Nanobody mutations against a DUF86 domain-containing protein

The surface this nanobody covers is mostly helical, with a short loop at one edge, and mixes hydrophobic side chains with charged and polar ones. It belongs to a DUF86 domain-containing protein from Candidatus Berkelbacteria. All structures and outcomes here are computed, not measured, with designs judged at their predicted interface.

Target: MKKNDVIFLEDIIEAVEKIEKFCRGFNSRKFYNNDLIQSAVIRQFEILGEAINHLSSEIKEKHSGINWARAVSFRNILIHGYKEIDYQIVWKTVKTDLPTLKSQVKQILTK

Starting nanobody: QVQLVESGGGSVQAGGSLRLSCVASGDTDDIAGFGWFRQAPGKEREGVAALTVVLLNTYYADSVKGRFTVSLDNAKNTVYLQMNSLKPEDTALYYCAAILPGFGNVRPEEDYDYWGQGTQVTVSA

The predicted pose of the binder on its target:
């Protein structure tokens, strides 16, 4: 594993942990009605996507259970789809896909 | 409320293939992930494969990697488990499970909210 990959994998984990912190104590209804938290979450998805784009192709191929391309595509929708963002899908992602991703990325780092 | 119904189990010779299906019905829009679990006689239930619904990240137990594939047809609310190169030790009751959003992930059994009744897979030597 390249040394730069470790940095970007840690950035992914940090972005997920910030999203979890921002959403602590929220339910879906509160999330849908909070522009500030929504914006903070979207920013962390931007950071997460950039970290993924910096990962080597070697690490991505080795860990294909993570759908790296779909994570970047989702970030791109959030950045470019401003008026049509489905915050129900964002909430679902935050509550299950991101904890799963965090667990998978942590496993990469424990080697 | 969510109901999960598995199908596609049966008996097969070692080296054969089966495809399990799990149809979700009810309040399915909230489902955030699916898992396949199995329980062999006299053993604890164990996770086999799982996926998340939005990012489609997948997880497989080491014993099935390269042989089993989990997939989702979201339009049909159906999750599949394609099981190839089956071995006698794959013999078990296979359960489909669904997880609702709640800061859980798809790996631990305790995070799953809804369970099917199971479908039997028997692999003869």
């Amino acid at each position: 594993m390249k040394k730069n990959d470790v940095i970007f994998l840690e950035d992914i984990i940090e972005a997920v942990e910030k999203i979890e912190k921002f959403c602590r104590g929220f339910n879906s209804r509160k999330f849908y009605n909070n522009d500030l938290i929504q914006s903070a979450v979207i920013r962390q998805f931007e950071i997460l996507g950039e970290a993924i784009n910096h990962l080597s192709s070697e690490i991505k191929e080795k860990h294909s259970g993570i759908n790296w391309a779909r994570a970047v595509s989702f970030r791109n929708i959030l950045i470019h789809g401003y008026k049509e963002i489905d915050y129900q899908i964002v909430w679902k992602t935050v509550k299950t896909d991101l904890p799963t991703l965090k667990s998978q990325v942590k496993q990469i780092l424990t080697k | 409320q969510v109901q999960l119904v598995e199908s596609g189990g049966g008996s097969v010779q070692a080296g054969g293939s089966l495809r399990l299906s799990c149809v979700a019905s009810g309040d399915t829009d909230d489902i955030a992930g699916f898992g396949w679990f199995r329980q062999a006689p006299g053993k604890e239930r164990e996770g086999v494969a799982a996926l998340t619904v939005v990012l489609l990240n997948t997880y497989y137990a080491d014993s099935v990697k390269g042989r089993f594939t989990v997939s989702l047809d979201n339009a049909k609310n159906t999750v599949y488990l394609q099981m190839n190169s089956l071995k006698p030790e794959d013999t078990a009751l296979y359960y489909c499970a669904a997880i609702l959003p709640g800061f859980g992930n798809v790996r631990p059994e305790e995070d799953y909210d809804y369970w099917g009744q199971g479908t039997q897979v028997t692999v003869s030597a």

Numbering runs sequentially along each chain, not by an antibody scheme. Mutations are always in the nanobody, and each round is compared with the working design, initially the starting sequence.

1. What follows from T52→Y + P101→R, when T52 in CDR2 hydrogen-bonds to target D97 and P101 in CDR3 rests against target K92 and K95? The variant is predicted to bind far worse. No reliable complex emerges. Tyrosine may crowd its site, or arginine may repel the lysines.

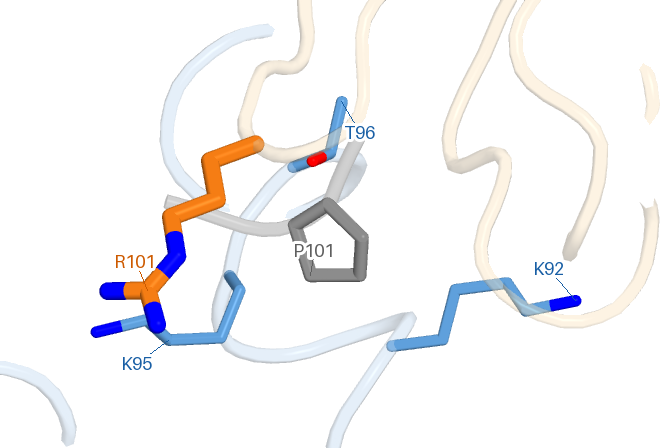
P101→R overlaid on the earlier pose near target K92, K95 and T96, with the old side chain gray, the new orange and target residues blue. Dashes in these pictures mark polar contacts in a single prediction; the discussion ignores those that don't recur across predictions.

2. N57 in CDR2 hydrogen-bonds to target N67 and Q104, and T58 pairs backbones with target G65, so what does N57→M + T58→Q do? Predicted affinity is about unchanged, and the working design stays. Methionine trades hydrogen bonds for packing against target I66, T100 and L101, perhaps an even exchange. Q58 keeps the backbone bonds, though nanobody V106 loses its bond to target T100.

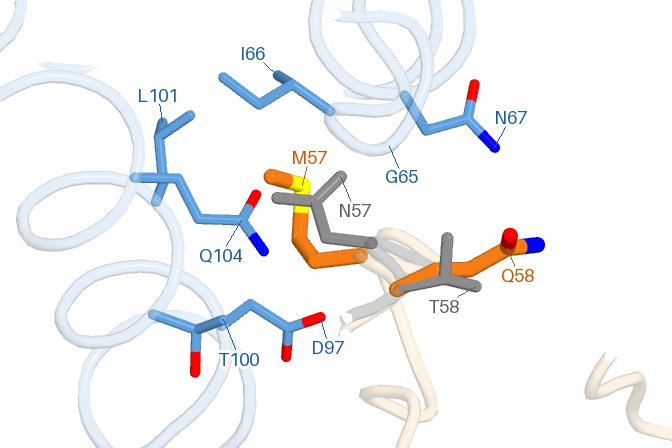
N57→M + T58→Q beside target G65, I66, N67, T100, L101 and Q104.

3. How does L100→F + P101→A fare in CDR3, where the leucine grazes target T96 and the proline meets target K92 and K95? It is far inferior by the score. The binding mode is uncertain, and either mutation might distort the loop.

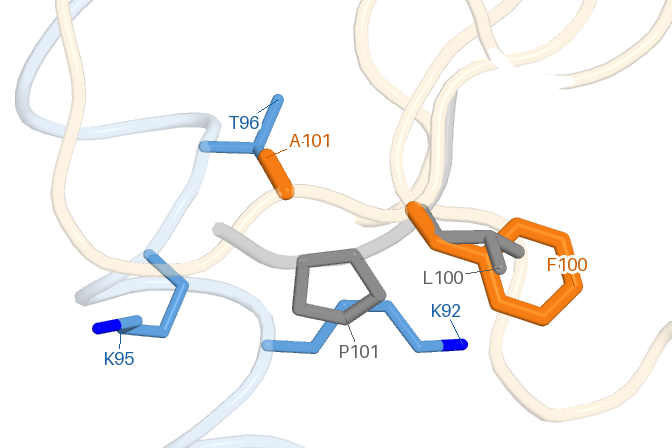
L100→F + P101→A overlaid on the earlier pose near target K92, K95 and T96.

4. A32 in CDR1 sits against target K92 and T96, while V53 brushes target K92 and D97; what about A32→W + V53→D? The pair is expected to reduce affinity sharply. No dependable pose results. Tryptophan may not fit, and aspartate may repel target D97.

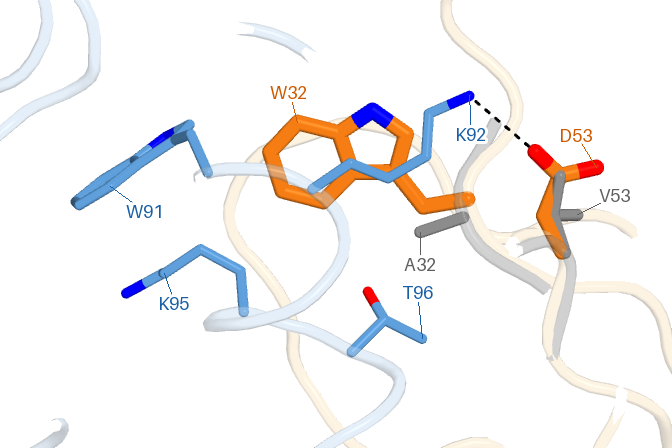
A32→W + V53→D near target W91, K92, K95 and T96.

5. What is the effect of L56→G, which removes a CDR2 side chain lying against target R70? The score is essentially level, and leucine stays. Glycine makes only glancing contacts, while nanobody V54 gains packing against target T93. The leucine's contact appears dispensable.

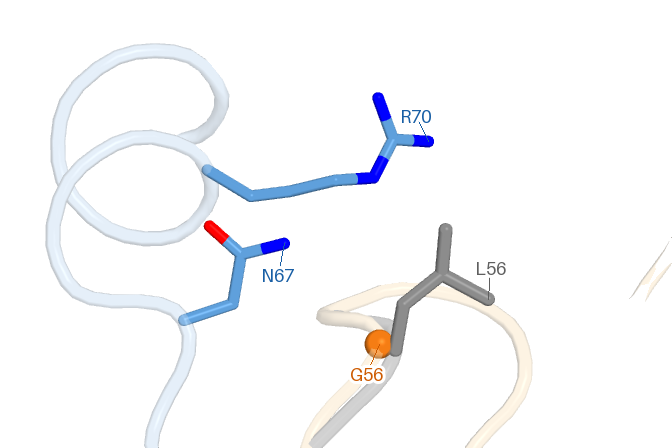
L56→G beside target N67 and R70.

6. And L55→G, where the leucine nestles against target F74, T93 and D97? This design is predicted to bind much worse. It finds no convincing pose. With only one mutation involved, the likely cause is lost hydrophobic packing, perhaps compounded by a looser backbone.

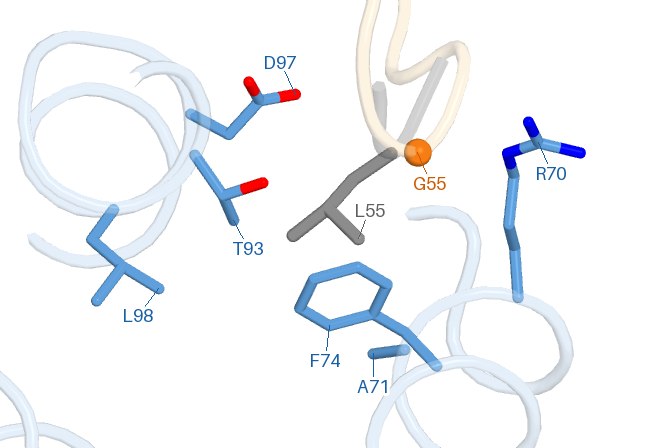
L55→G overlaid on the earlier pose near target F74, T93 and D97.

7. P101 lies against target K92 and K95, and F103 against target E20 and K95, so how does P101→L + F103→D compare? It is inferior by the score. The pose is unreliable. Aspartate near target E20 could be unfavorable, but the leucine may equally be responsible.

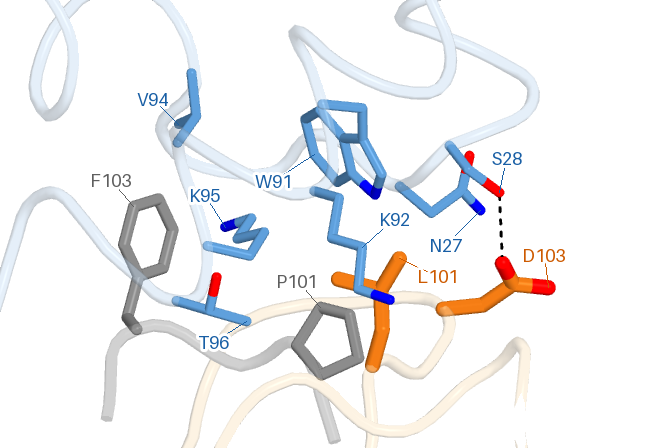
P101→L + F103→D near target W91, K92, V94, K95 and T96.

8. What comes of A32→T + V53→W + R107→N, given that A32 contacts target K92 and T96, V53 skims target K92 and D97, and R107 skims target Q107? Affinity is expected to fall steeply. No trustworthy complex forms. Added bulk at 32 or 53 is a plausible, unisolated cause.

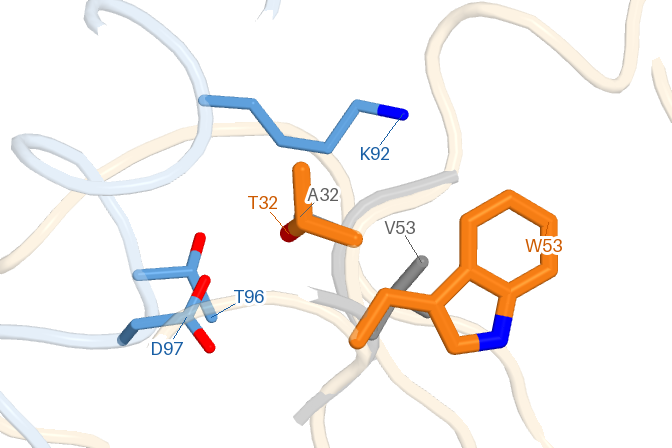
A32→T + V53→W overlaid on the earlier pose near target K92, T96 and D97.

9. How does A32→I + L56→G perform, altering contacts with target K92 and T96 and with target R70, respectively? It is predicted to bind far worse. Its placement is uncertain. Since L56→G alone is neutral, suspicion falls on isoleucine, probably too large for alanine's space.

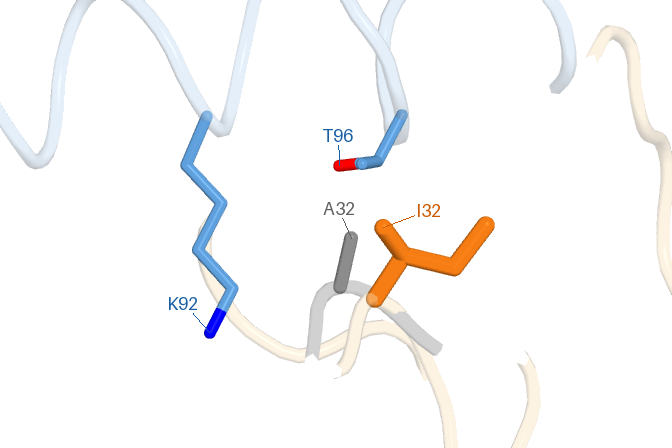
A32→I beside target K92 and T96.

10. V54 fits against target F74, I89 and K92, and N57 hydrogen-bonds to target N67 and Q104; what does V54→R + N57→D bring? A large drop in affinity is expected. No credible pose remains. Arginine may suit the hydrophobic patch poorly, and aspartate cannot donate asparagine's side-chain hydrogen bonds.

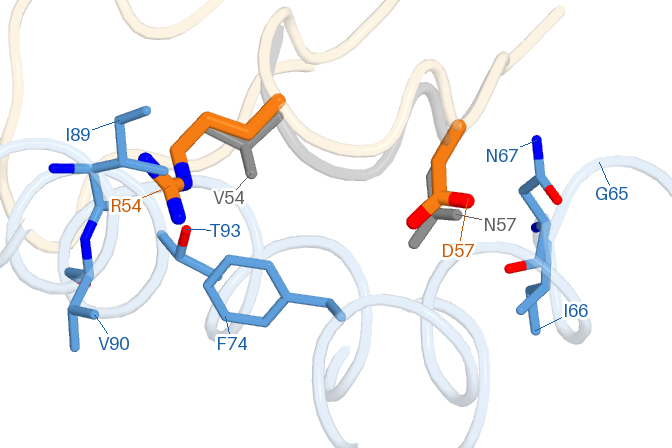
V54→R + N57→D overlaid on the earlier pose near target I66, N67, F74 and I89.

11. What happens with T52→D alone, replacing the hydrogen-bond partner of target D97? The result is far inferior by the score. The complex cannot be placed reliably, probably because a hydroxyl donor gives way to a negative charge facing another.

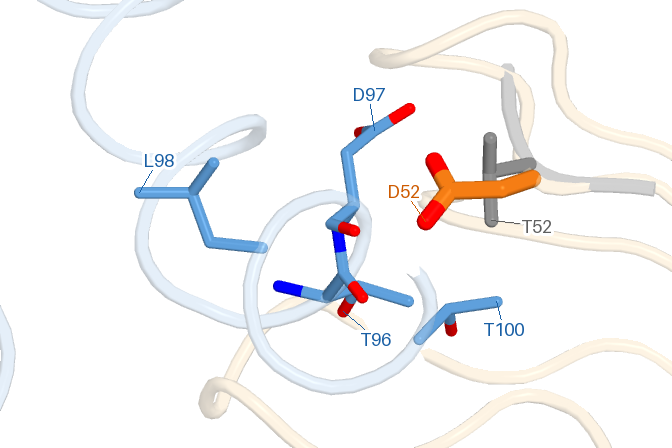
T52→D overlaid on the earlier pose near target T96, D97 and T100.

12. F103 leans on target E20 and K95 and pairs backbones with the lysine, so what does F103→G do? It is expected to enhance affinity greatly and becomes the working design. The backbone bond survives without the ring's packing. The contacts do not explain the gain, though glycine may relieve strain in CDR3.

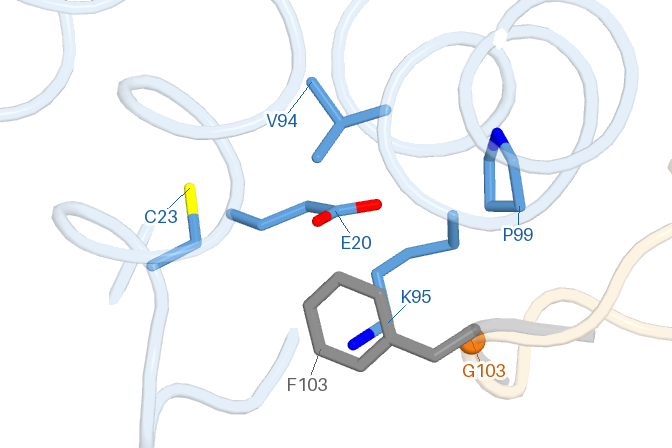
F103→G beside target E20, C23, V94, K95 and P99.

13. How about D29→F + D111→N, when the backbone of D29 in CDR1 bonds to target K92 and D111 has no lasting target contact? The pair is predicted to bind better and is carried forward. F29 keeps the backbone bond, nanobody V106 gains packing against target T100, and nanobody G103 loses its bond to target K95. Neither mutation is isolated, and the reason is unclear.

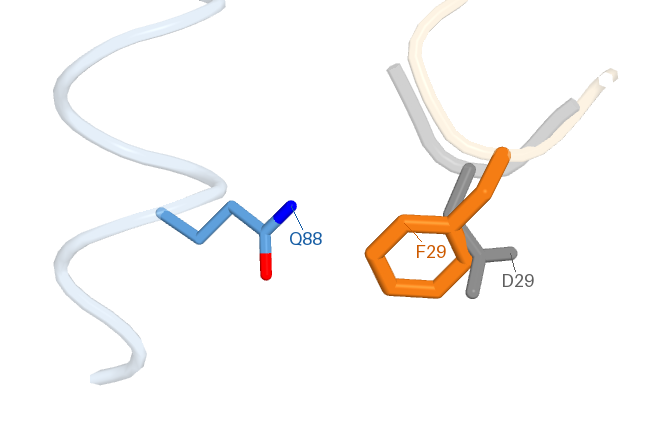
D29→F beside target Q88.

14. What does L55→K do at the site formed by target F74, T93 and D97? It is expected to reduce affinity severely. No secure pose is found. Although lysine could in principle pair with the aspartate, burying its charge probably costs too much.

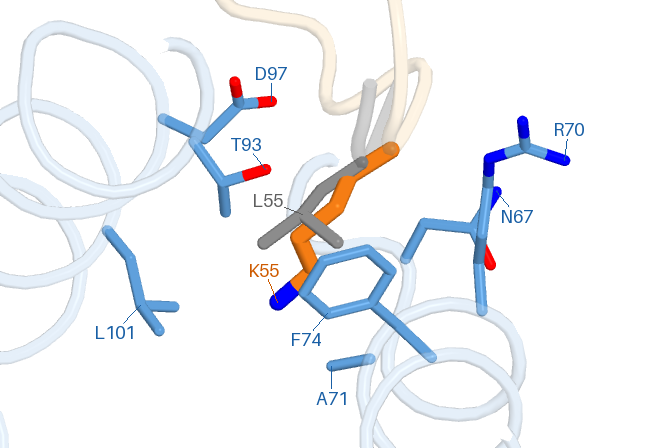
L55→K overlaid on the earlier pose near target R70, F74, T93 and D97.

15. How does L55→I fare against that same trio of target residues? It is predicted to bind worse. Isoleucine keeps its contacts with target T93 and D97 but meets A71 instead of F74. Hydrophobicity alone seems insufficient: leucine's shape reaches the aromatic ring.

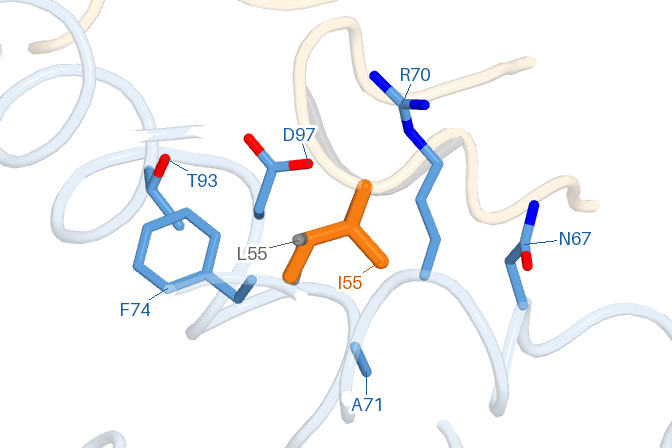
L55→I beside target A71, F74, T93 and D97.

16. With V54 against target F74, I89 and K92, and G104 grazing target K95, T96 and P99, what follows from V54→D + G104→L? The variant is far inferior by the score. Its binding mode is unresolved. Charge may disrupt the hydrophobic patch, or leucine may hinder the CDR3 turn.

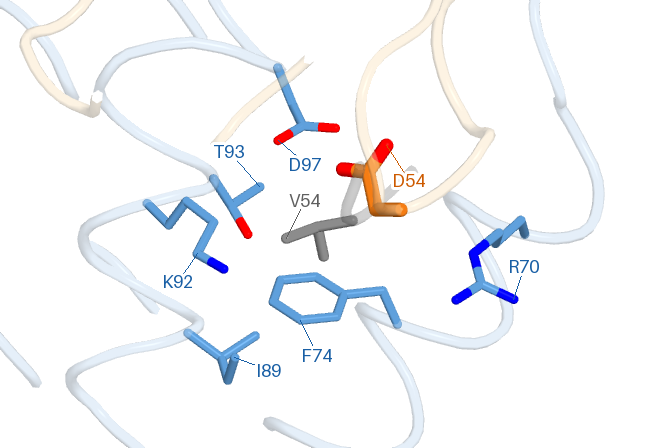
V54→D overlaid on the earlier pose near target R70, F74, I89 and K92.

17. T52 bonds to target D97, G102 brushes target K95 and T96, and V106 contacts target T100; what about T52→G + G102→I + V106→F? Binding is predicted to be much worse. F106 adds packing against target T96, but G52 scarcely reaches target D97, and nanobody V54 also loses its bond to that aspartate. The thinned network there is a likely cause.

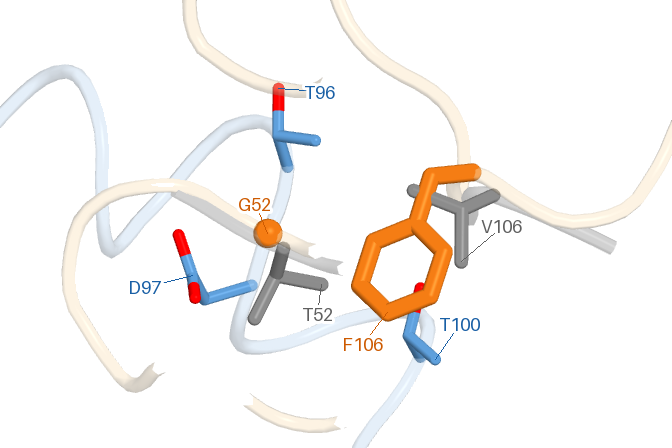
T52→G + V106→F beside target T96, D97 and T100.

18. What results from D30→L + A32→Q + L56→S, when D30 hydrogen-bonds to target Q88, A32 meets target K92 and T96, and L56 meets target R70? The combination is expected to reduce affinity greatly. Q32 gains a hydrogen bond to target T96, but L30 loses steady contact, S56 only skims the surface, and nanobody I31 and V54 lose interactions with target K92. Glutamine may be pushing the loops away.

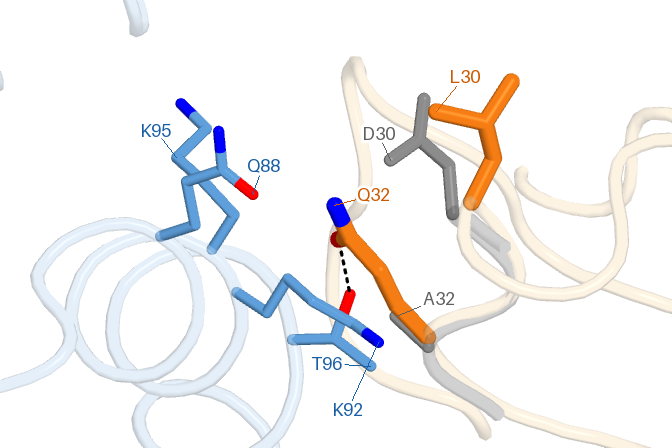
D30→L + A32→Q near target Q88, K92, K95 and T96.

19. How does P101→G + N105→D + R107→H compare, where P101 rests on target K92 and K95, N105 on target P99 and T100, and R107 grazes target Q107? It is superior by the score and is adopted. G101 makes little contact, D105 and H107 both hydrogen-bond to target S103, and the backbone of nanobody G104 gains bonds to target K95 and T96. A more flexible loop may settle closer, though the credit cannot be divided.

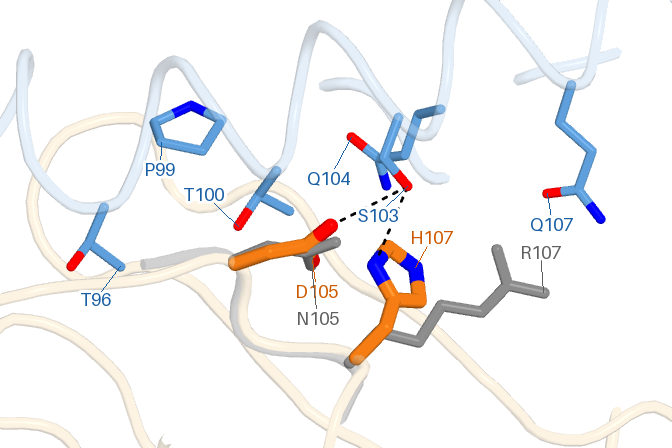
N105→D + R107→H beside target P99, T100, S103 and Q107.

The best design combines D29→F + P101→G + F103→G + N105→D + R107→H + D111→N. It is predicted to bind far better than the start, with a confidently modelled interface in which F29 also packs against target Q88.

Final nanobody: QVQLVESGGGSVQAGGSLRLSCVASGDTFDIAGFGWFRQAPGKEREGVAALTVVLLNTYYADSVKGRFTVSLDNAKNTVYLQMNSLKPEDTALYYCAAILGGGGDVHPEENYDYWGQGTQVTVSA

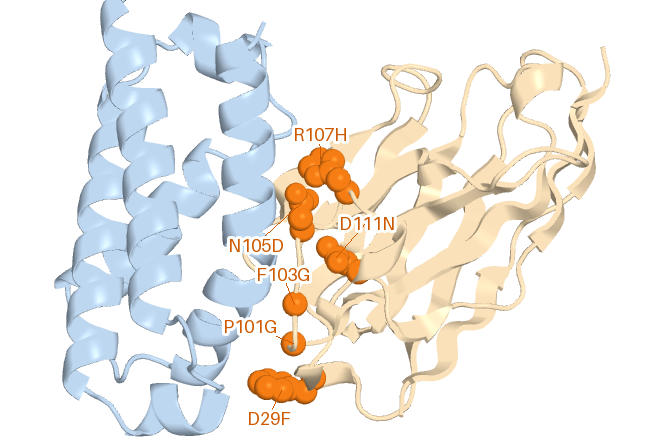
The final complex, with the target pale blue, the nanobody pale orange and side chains that differ from the start as orange spheres.

The predictions favor an intact CDR2 core: a hydroxyl at nanobody position 52 for target D97, leucine at 55 reaching target F74, and probably a compact hydrophobic residue at 54. Position 56 tolerates glycine, and 57 and 58 accept methionine and glutamine together. In CDR1, alanine at 32 looks safest, with backbone bonds from 29 and 31 holding target K92.

In CDR3, they favor glycine at 103 most clearly. Glycine at 101 and polar partners for target S103 at 105 and 107 are favored as a group, with the backbones of 104 and 106 bonding to target K95, T96 and T100. They argue against negative charge at 52, lysine or glycine at 55 and, less certainly, charge at 54 or extra bulk at 32.